Mutating a nanobody against a Bacillales post-transcriptional regulator

The target is a post-transcriptional regulator from Bacillales, or possibly one domain of it. The site is mostly helical, with some loop residues, and mixes aromatic and aliphatic side chains with glutamates.

Target sequence: METDDRPMTEEEWVATIEYLCNSKAEEFHLFGYEHVSGEEIWLCVSEKYGKTGQPAKHQVVNDILSLKVTKFMNFMTLSAFKGTHF

Starting nanobody: QVQLVETGGGLVQPGGSLRLSCAASGFPLWIKSMGWARQVPGKGLEWVSRISPFGRIYYQDSVKGRFTISRDNAKSTVYLQMNSLKPEDTAVYYCAKIIKIGGRESVLWGQGTQVTVSS

The predicted pose of the binder on its target:
Amino acid sequence: METDDRPMTEEEWVATIEYLCNSKAEEFHLFGYEHVSGEEIWLCVSEKYGKTGQPAKHQVVNDILSLKVTKFMNFMTLSAFKGTHF
Amino acid sequence: QVQLVETGGGLVQPGGSLRLSCAASGFPLWIKSMGWARQVPGKGLEWVSRISPFGRIYYQDSVKGRFTISRDNAKSTVYLQMNSLKPEDTAVYYCAKIIKIGGRESVLWGQGTQVTVSS
């Protein structure tokens, strides 16, 4: 019978990004940042992609997994300082 | 410079269909939440539909089943397919880029496109 080794669909890829971003947000909740959302994680990680274009999928995964709370908090601070315009 | 430009509005009879397009420039479409709002005469501005970066979709109850939001990231375009149009759908429709950070929303609006549903 067919196995599930086909290329990942765009929908499956987007769901993977959502899962990873939500998981990272939960990690930050453990550090006391209880109101962080997966979408805010995504906004932080993807900020540079607006200038450089989307990297390979493995690089996006790495960017999410490696995000440090200090980098995220710098992002939140700069966003508040600039009035949340990107 | 970030811009949103809507097209596809017009005059249509009740029961008809229109497809609105929103051409986005200055940002990769897949990074942000996008949506459609409408200014109904006498009612102010109301959300019609939204799509998150993760593909989560919201529809206002009155349009659910009749309207479909979609995006084409390669063309940097968001669409609103409007079927079974009713006179109550008459409005100026605005494309929106939506950023929600820390419980606050910041919205960039397009120019708007008129949709008129009338016999």

The structures and affinity changes described here are all predicted, with no measurements behind them. Residues are numbered sequentially along each chain, without an antibody numbering scheme.

At the start, the binder's CDR1 loop lies along the target helix carrying Trp42, Leu43 and Tyr49. CDR2 sets Phe54 between helices and pairs Arg56 with target Glu18 in a salt bridge. CDR3 reaches the target's terminal Phe86, and its Gly102 backbone hydrogen-bonds to target Glu40. Each round mutates the best design so far and is compared with it.

Round 1 tries p.Trp30Tyr/p.Pro53Phe, and predicted affinity falls. Binder Trp30 in CDR1 rests against target Trp42 and Tyr49, and Pro53 in CDR2 meets that same tryptophan. The variant cannot be placed reliably. A smaller ring at 30 or a bulkier one at 53 could spoil the fit.

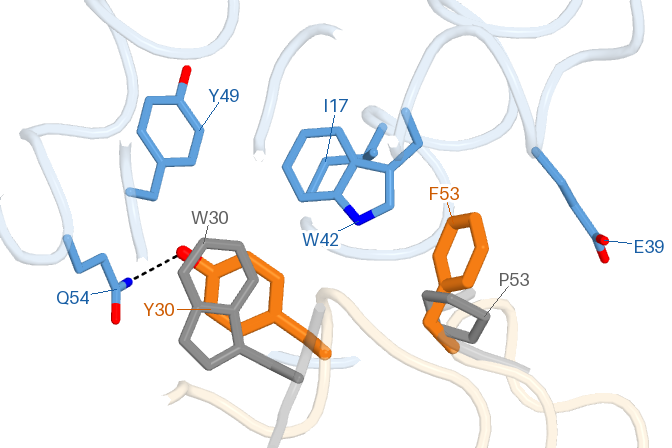
The p.Trp30Tyr/p.Pro53Phe mutations near target Trp42 and Tyr49, with old side chains gray, new ones orange and target residues blue. Each close-up shows one of several predicted models, with close polar atoms joined by dashes; the text goes by what most predictions agree on, which may be fewer bonds.

In round 2, p.Ile31Gly/p.Lys32Ile lowers predicted affinity. In the parent's CDR1, Ile31 touches target Ser46 and Tyr49, and Lys32 leans on target Leu43. The new binding mode is uncertain, but glycine leaves no side chain to pack, and isoleucine lacks lysine's reach and charge.

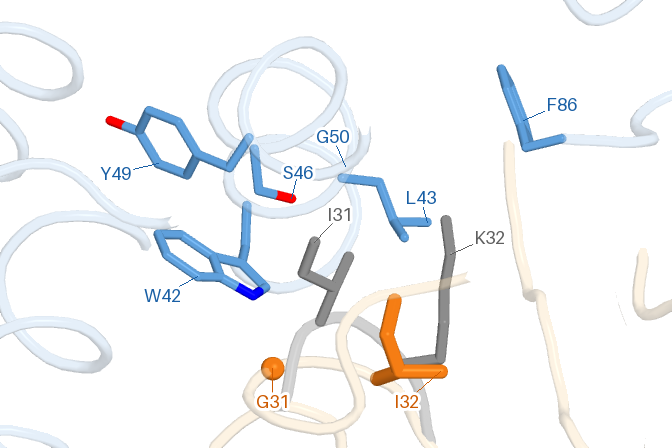
Target Leu43, Ser46 and Tyr49 with p.Ile31Gly/p.Lys32Ile overlaid on the earlier pose.

Round 3, p.Pro28Ser/p.Ser52Asn, leaves predicted affinity about level and is not kept. Serine in CDR1 gives up proline's contact with target Gly50, while position 52 in CDR2 still only grazes target Glu39. Binder Lys32 and Pro53 also slip off target Leu43 and Trp42, apparently at little net cost.

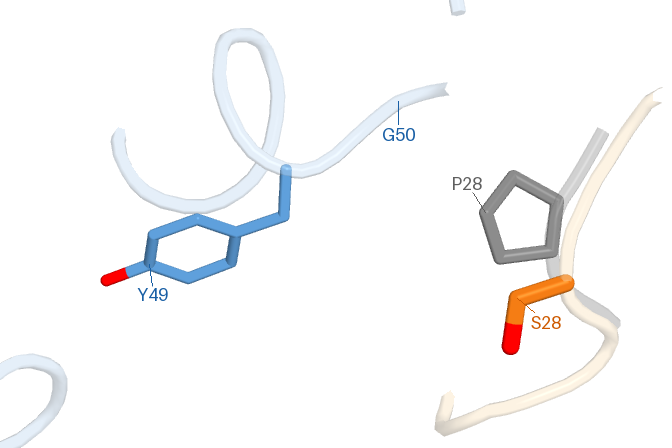
The p.Pro28Ser mutation beside target Tyr49 and Gly50.

With p.Phe54Tyr/p.Ile99Thr in round 4, predicted affinity drops. Binder Phe54 nestles among target Ile17, Glu18, Cys21, Gly38, Glu39 and Trp42, and Ile99 in CDR3 meets target Phe86. No dependable complex emerges for the variant. Both mutations bring a hydroxyl to a packing contact, so either could be responsible.

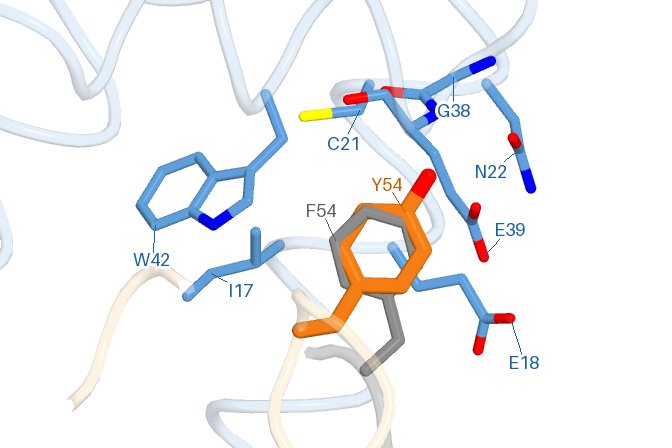
The p.Phe54Tyr mutation among target Ile17, Cys21 and Trp42.

Round 5 takes p.Ile31Gly alone, and predicted affinity falls. Although the resulting geometry is unclear, this isolates the isoleucine. Its packing against target Ser46 and Tyr49 probably matters, and glycine may also loosen CDR1.

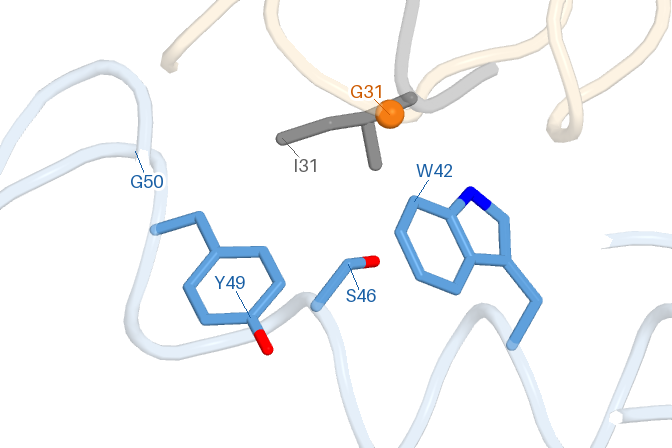
The p.Ile31Gly mutation near target Ser46 and Tyr49.

In round 6, p.Phe54Asn/p.Lys100Gly sends predicted affinity sharply down, leaving no trustworthy placement. Binder Lys100 in CDR3 only skims target Glu40 and Leu43, so I suspect the small, polar asparagine fails to fill the phenylalanine's pocket. Glycine could unsettle CDR3 as well.

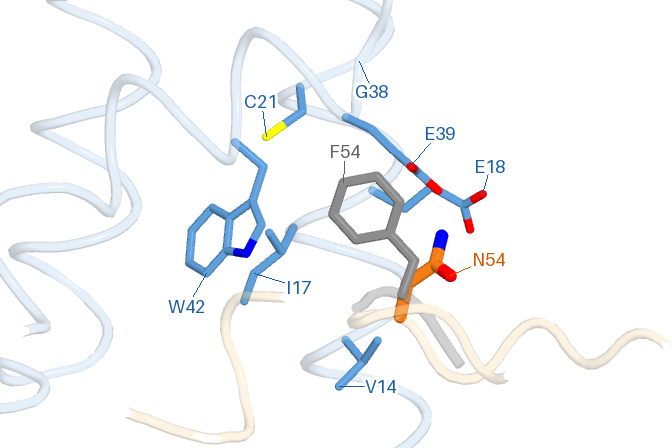
Target Ile17, Cys21 and Trp42 with p.Phe54Asn overlaid on the earlier pose.

Round 7 brings p.Ser52Asn/p.Lys97Gly, and predicted affinity rises, making this the best design so far. Binder Asn52 brushes target Glu39 much as serine does. In CDR3, Gly97 loses lysine's hydrogen bond to the backbone of target Phe86 and hardly reaches it, but binder Val2, Phe27 and Lys32 now gather against that residue. Removing the long side chain may make room, though neither mutation is tested alone.

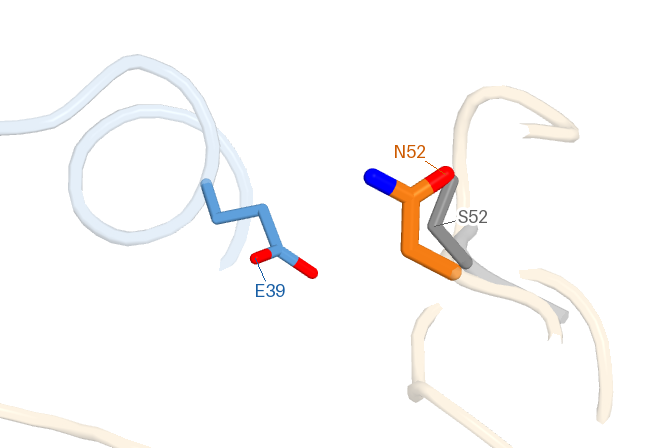
The p.Ser52Asn mutation beside target Glu39.

Round 8 introduces p.Pro53His, and predicted affinity falls steeply. Binder Pro53 by now sits against target Glu39 and Trp42, whereas the histidine variant has no settled orientation. A compact proline probably suits this spot and helps shape the loop for neighboring Phe54.

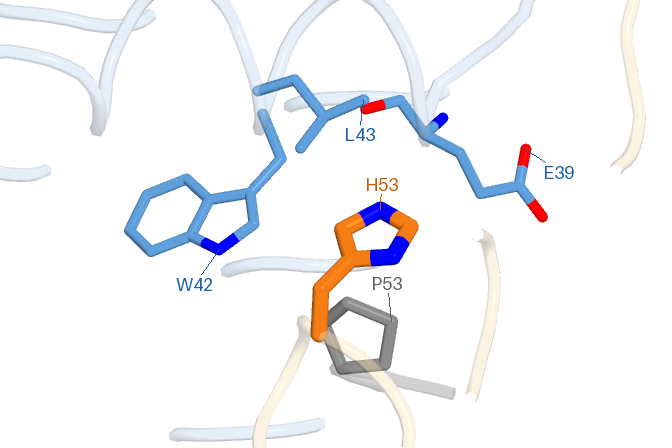
The p.Pro53His mutation near target Glu39, Trp42 and Leu43.

For p.Ser33Arg/p.Phe54Tyr in round 9, the fall in predicted affinity is large. Binder Ser33 in CDR1 hydrogen-bonds to target Glu39. The new contacts cannot be read, but arginine may be too long despite its complementary charge, and tyrosine again brings a hydroxyl to the pocket by target Trp42.

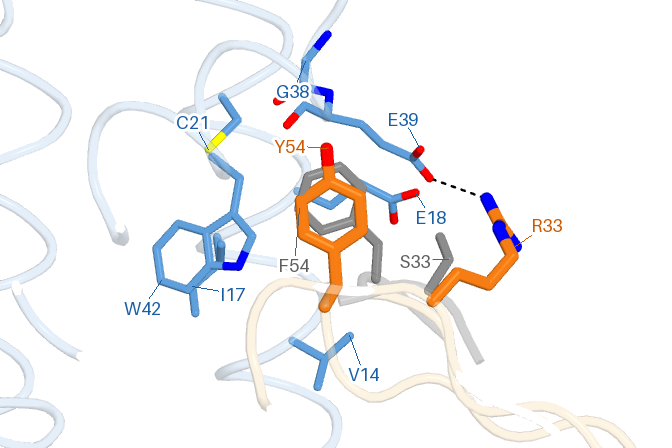
The p.Ser33Arg/p.Phe54Tyr mutations with target Ile17, Glu39 and Trp42.

Round 10, p.Gly97Arg, makes no real difference to predicted affinity, so glycine stays. Arginine finds no lasting partner, and binder Val2, Phe27 and Lys32 all release target Phe86. The contacts do not explain this tolerance, which cautions against crediting that cluster for round 7.

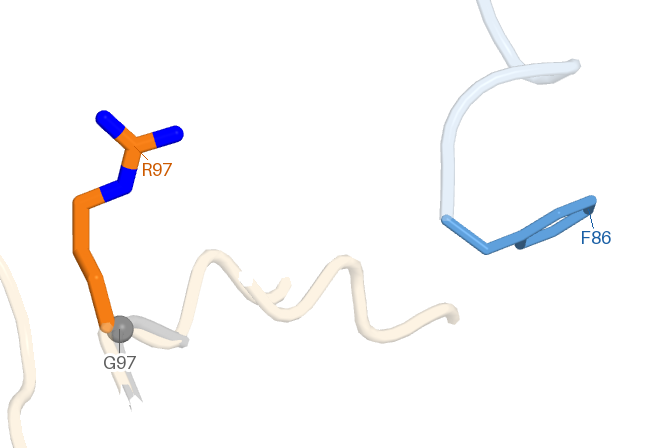
The p.Gly97Arg mutation with target Phe86.

In round 11, p.Phe54Met/p.Gly55Phe cuts predicted affinity heavily, and the docking becomes uncertain. Flexible methionine may fill the pocket less well than a flat ring. Next door in CDR2, Gly55 only just reaches target Val14, and phenylalanine could crowd it or strain the turn.

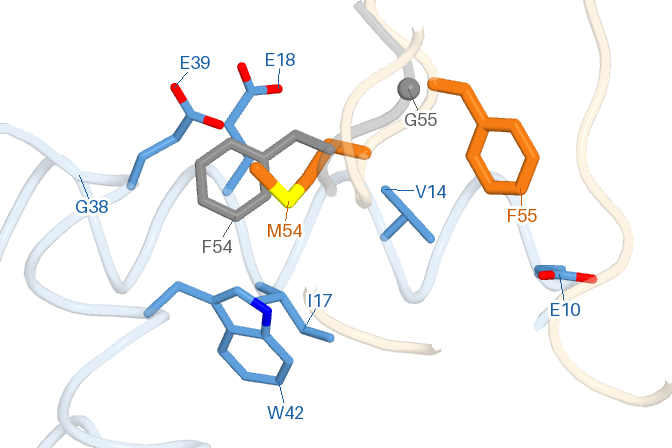
Target Val14, Ile17 and Trp42 with p.Phe54Met/p.Gly55Phe overlaid on the earlier pose.

Round 12 tests p.Phe54Ile/p.Lys100Tyr, and predicted affinity plunges. With no reliable model, I can only infer that branched isoleucine fits the ring's pocket poorly despite being hydrophobic. A tyrosine near target Glu40 and Leu43 may share the blame.

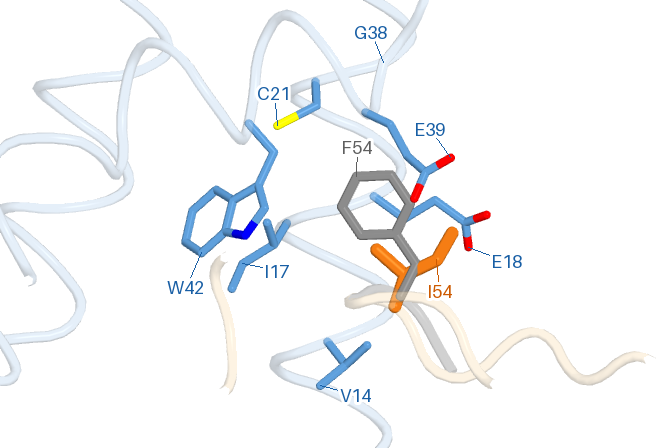
Target Ile17, Cys21 and Trp42 with p.Phe54Ile overlaid on the earlier pose.

With p.Lys32Ser in round 13, predicted affinity falls a long way. Binder Lys32 lies against target Phe86, and the serine variant's interface is ill defined. Serine is probably too short for that packing, and it removes a positive charge facing an acidic target.

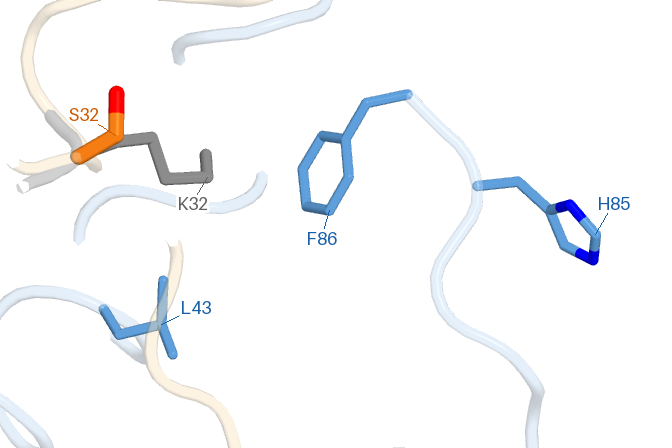
The p.Lys32Ser mutation near target Leu43, His85 and Phe86.

Round 14, p.Pro53Phe/p.Ile101Lys, reduces predicted affinity. Binder Ile101 in CDR3 occupies a largely hydrophobic patch of target Leu43, Phe75, Met76, Ser79 and Thr84. The variant's placement is doubtful, but burying a charge there could be costly, as could another large ring at binder position 53.

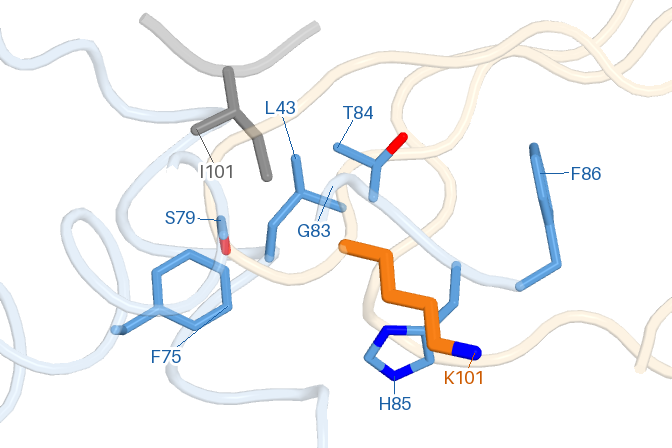
Target Leu43, Phe75 and Ser79 with p.Ile101Lys overlaid on the earlier pose.

After p.Phe27Ile/p.Gly97Ser in round 15, predicted affinity holds roughly steady, and neither mutation is kept. In CDR1, Ile27 loses phenylalanine's contact with target Phe86, while binder Ser97 packs against it more closely than glycine. The effects may cancel, or both may be small.

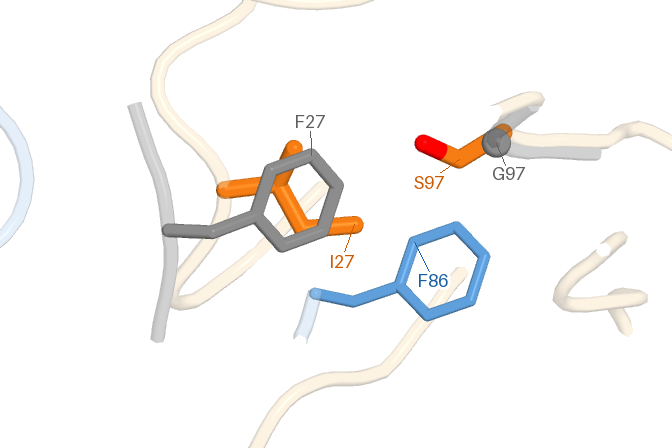
The p.Phe27Ile/p.Gly97Ser mutations around target Phe86.

In round 16, p.Gly55Asn/p.Ile101Leu raises predicted affinity, and both carry forward. Binder Asn55 turns a glancing approach to target Val14 into packing. Binder Leu101 keeps target Leu43, Phe75, Met76 and Thr84, trading Ser79 for Glu40. A modest side chain at 55, a differently branched hydrophobe at 101, or both may improve the fit.

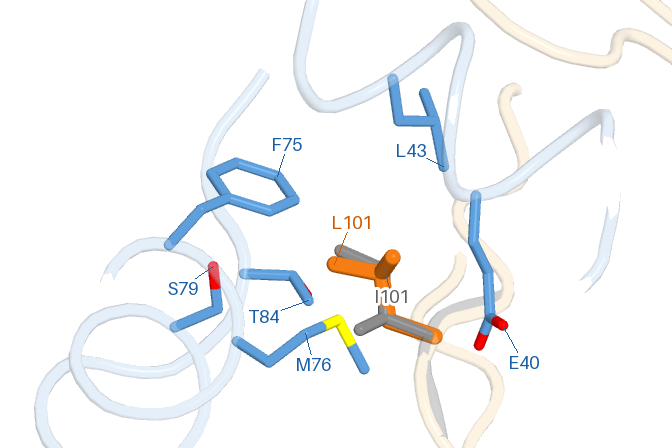
The p.Ile101Leu mutation among target Glu40, Leu43, Phe75 and Met76.

Round 17 makes p.Pro28Leu, and predicted affinity rises, so it is kept. Leucine retains target Gly50 and extends to Tyr49, although binder Lys32 and Leu101 lose target Leu43. Covering the tyrosine with a longer nonpolar side chain plausibly supplies the gain, something serine does not do in round 3.

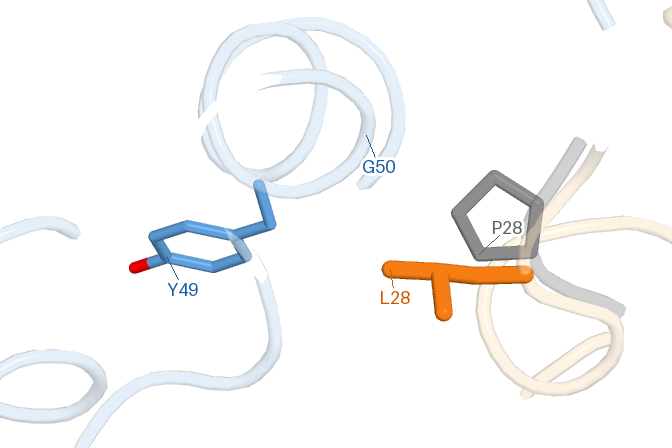
The p.Pro28Leu mutation beside target Tyr49 and Gly50.

The best design overall carries p.Pro28Leu/p.Ser52Asn/p.Gly55Asn/p.Lys97Gly/p.Ile101Leu. Its predicted affinity is far above the starting nanobody's, with moderate confidence in the modelled interface.

Final sequence: QVQLVETGGGLVQPGGSLRLSCAASGFLLWIKSMGWARQVPGKGLEWVSRINPFNRIYYQDSVKGRFTISRDNAKSTVYLQMNSLKPEDTAVYYCAGIIKLGGRESVLWGQGTQVTVSS

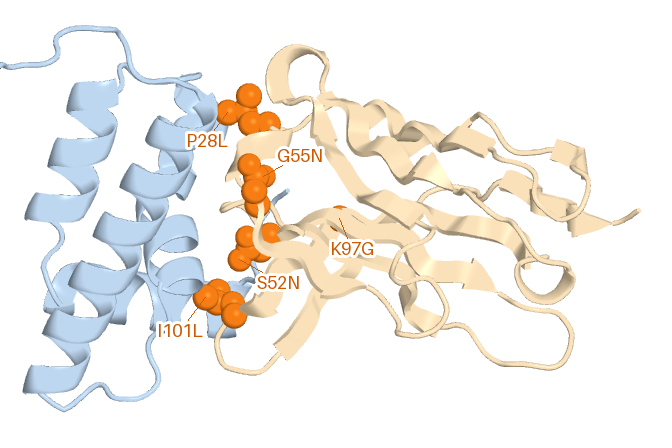
The final complex, with the target pale blue, the binder pale orange and side chains that differ from the start as orange spheres.

Against this target, the predictions favor well-fitted nonpolar packing. In CDR2 that means compact Pro53 and Phe54 against target Trp42, beside the salt bridge from binder Arg56 to target Glu18. Every variant replacing Phe54 fares worse, though each carries a second mutation. In CDR1 they favor Leu28 and Trp30 against target Tyr49, Ile31 against target Ser46, and a long Lys32 reaching target Phe86. In CDR3, aliphatic Ile99 covers target Phe86 and Leu101 meets target Phe75 and Met76, while binder position 97 accepts glycine, serine or arginine. The asparagines at binder positions 52 and 55 belong to favorable pairs, with their own contributions unknown. The clearest things to avoid in the binder are glycine at 31, serine at 32 and a bulky ring at 53, and paired mutations also argue against arginine at 33 and polar or charged replacements at 54, 99 and 101.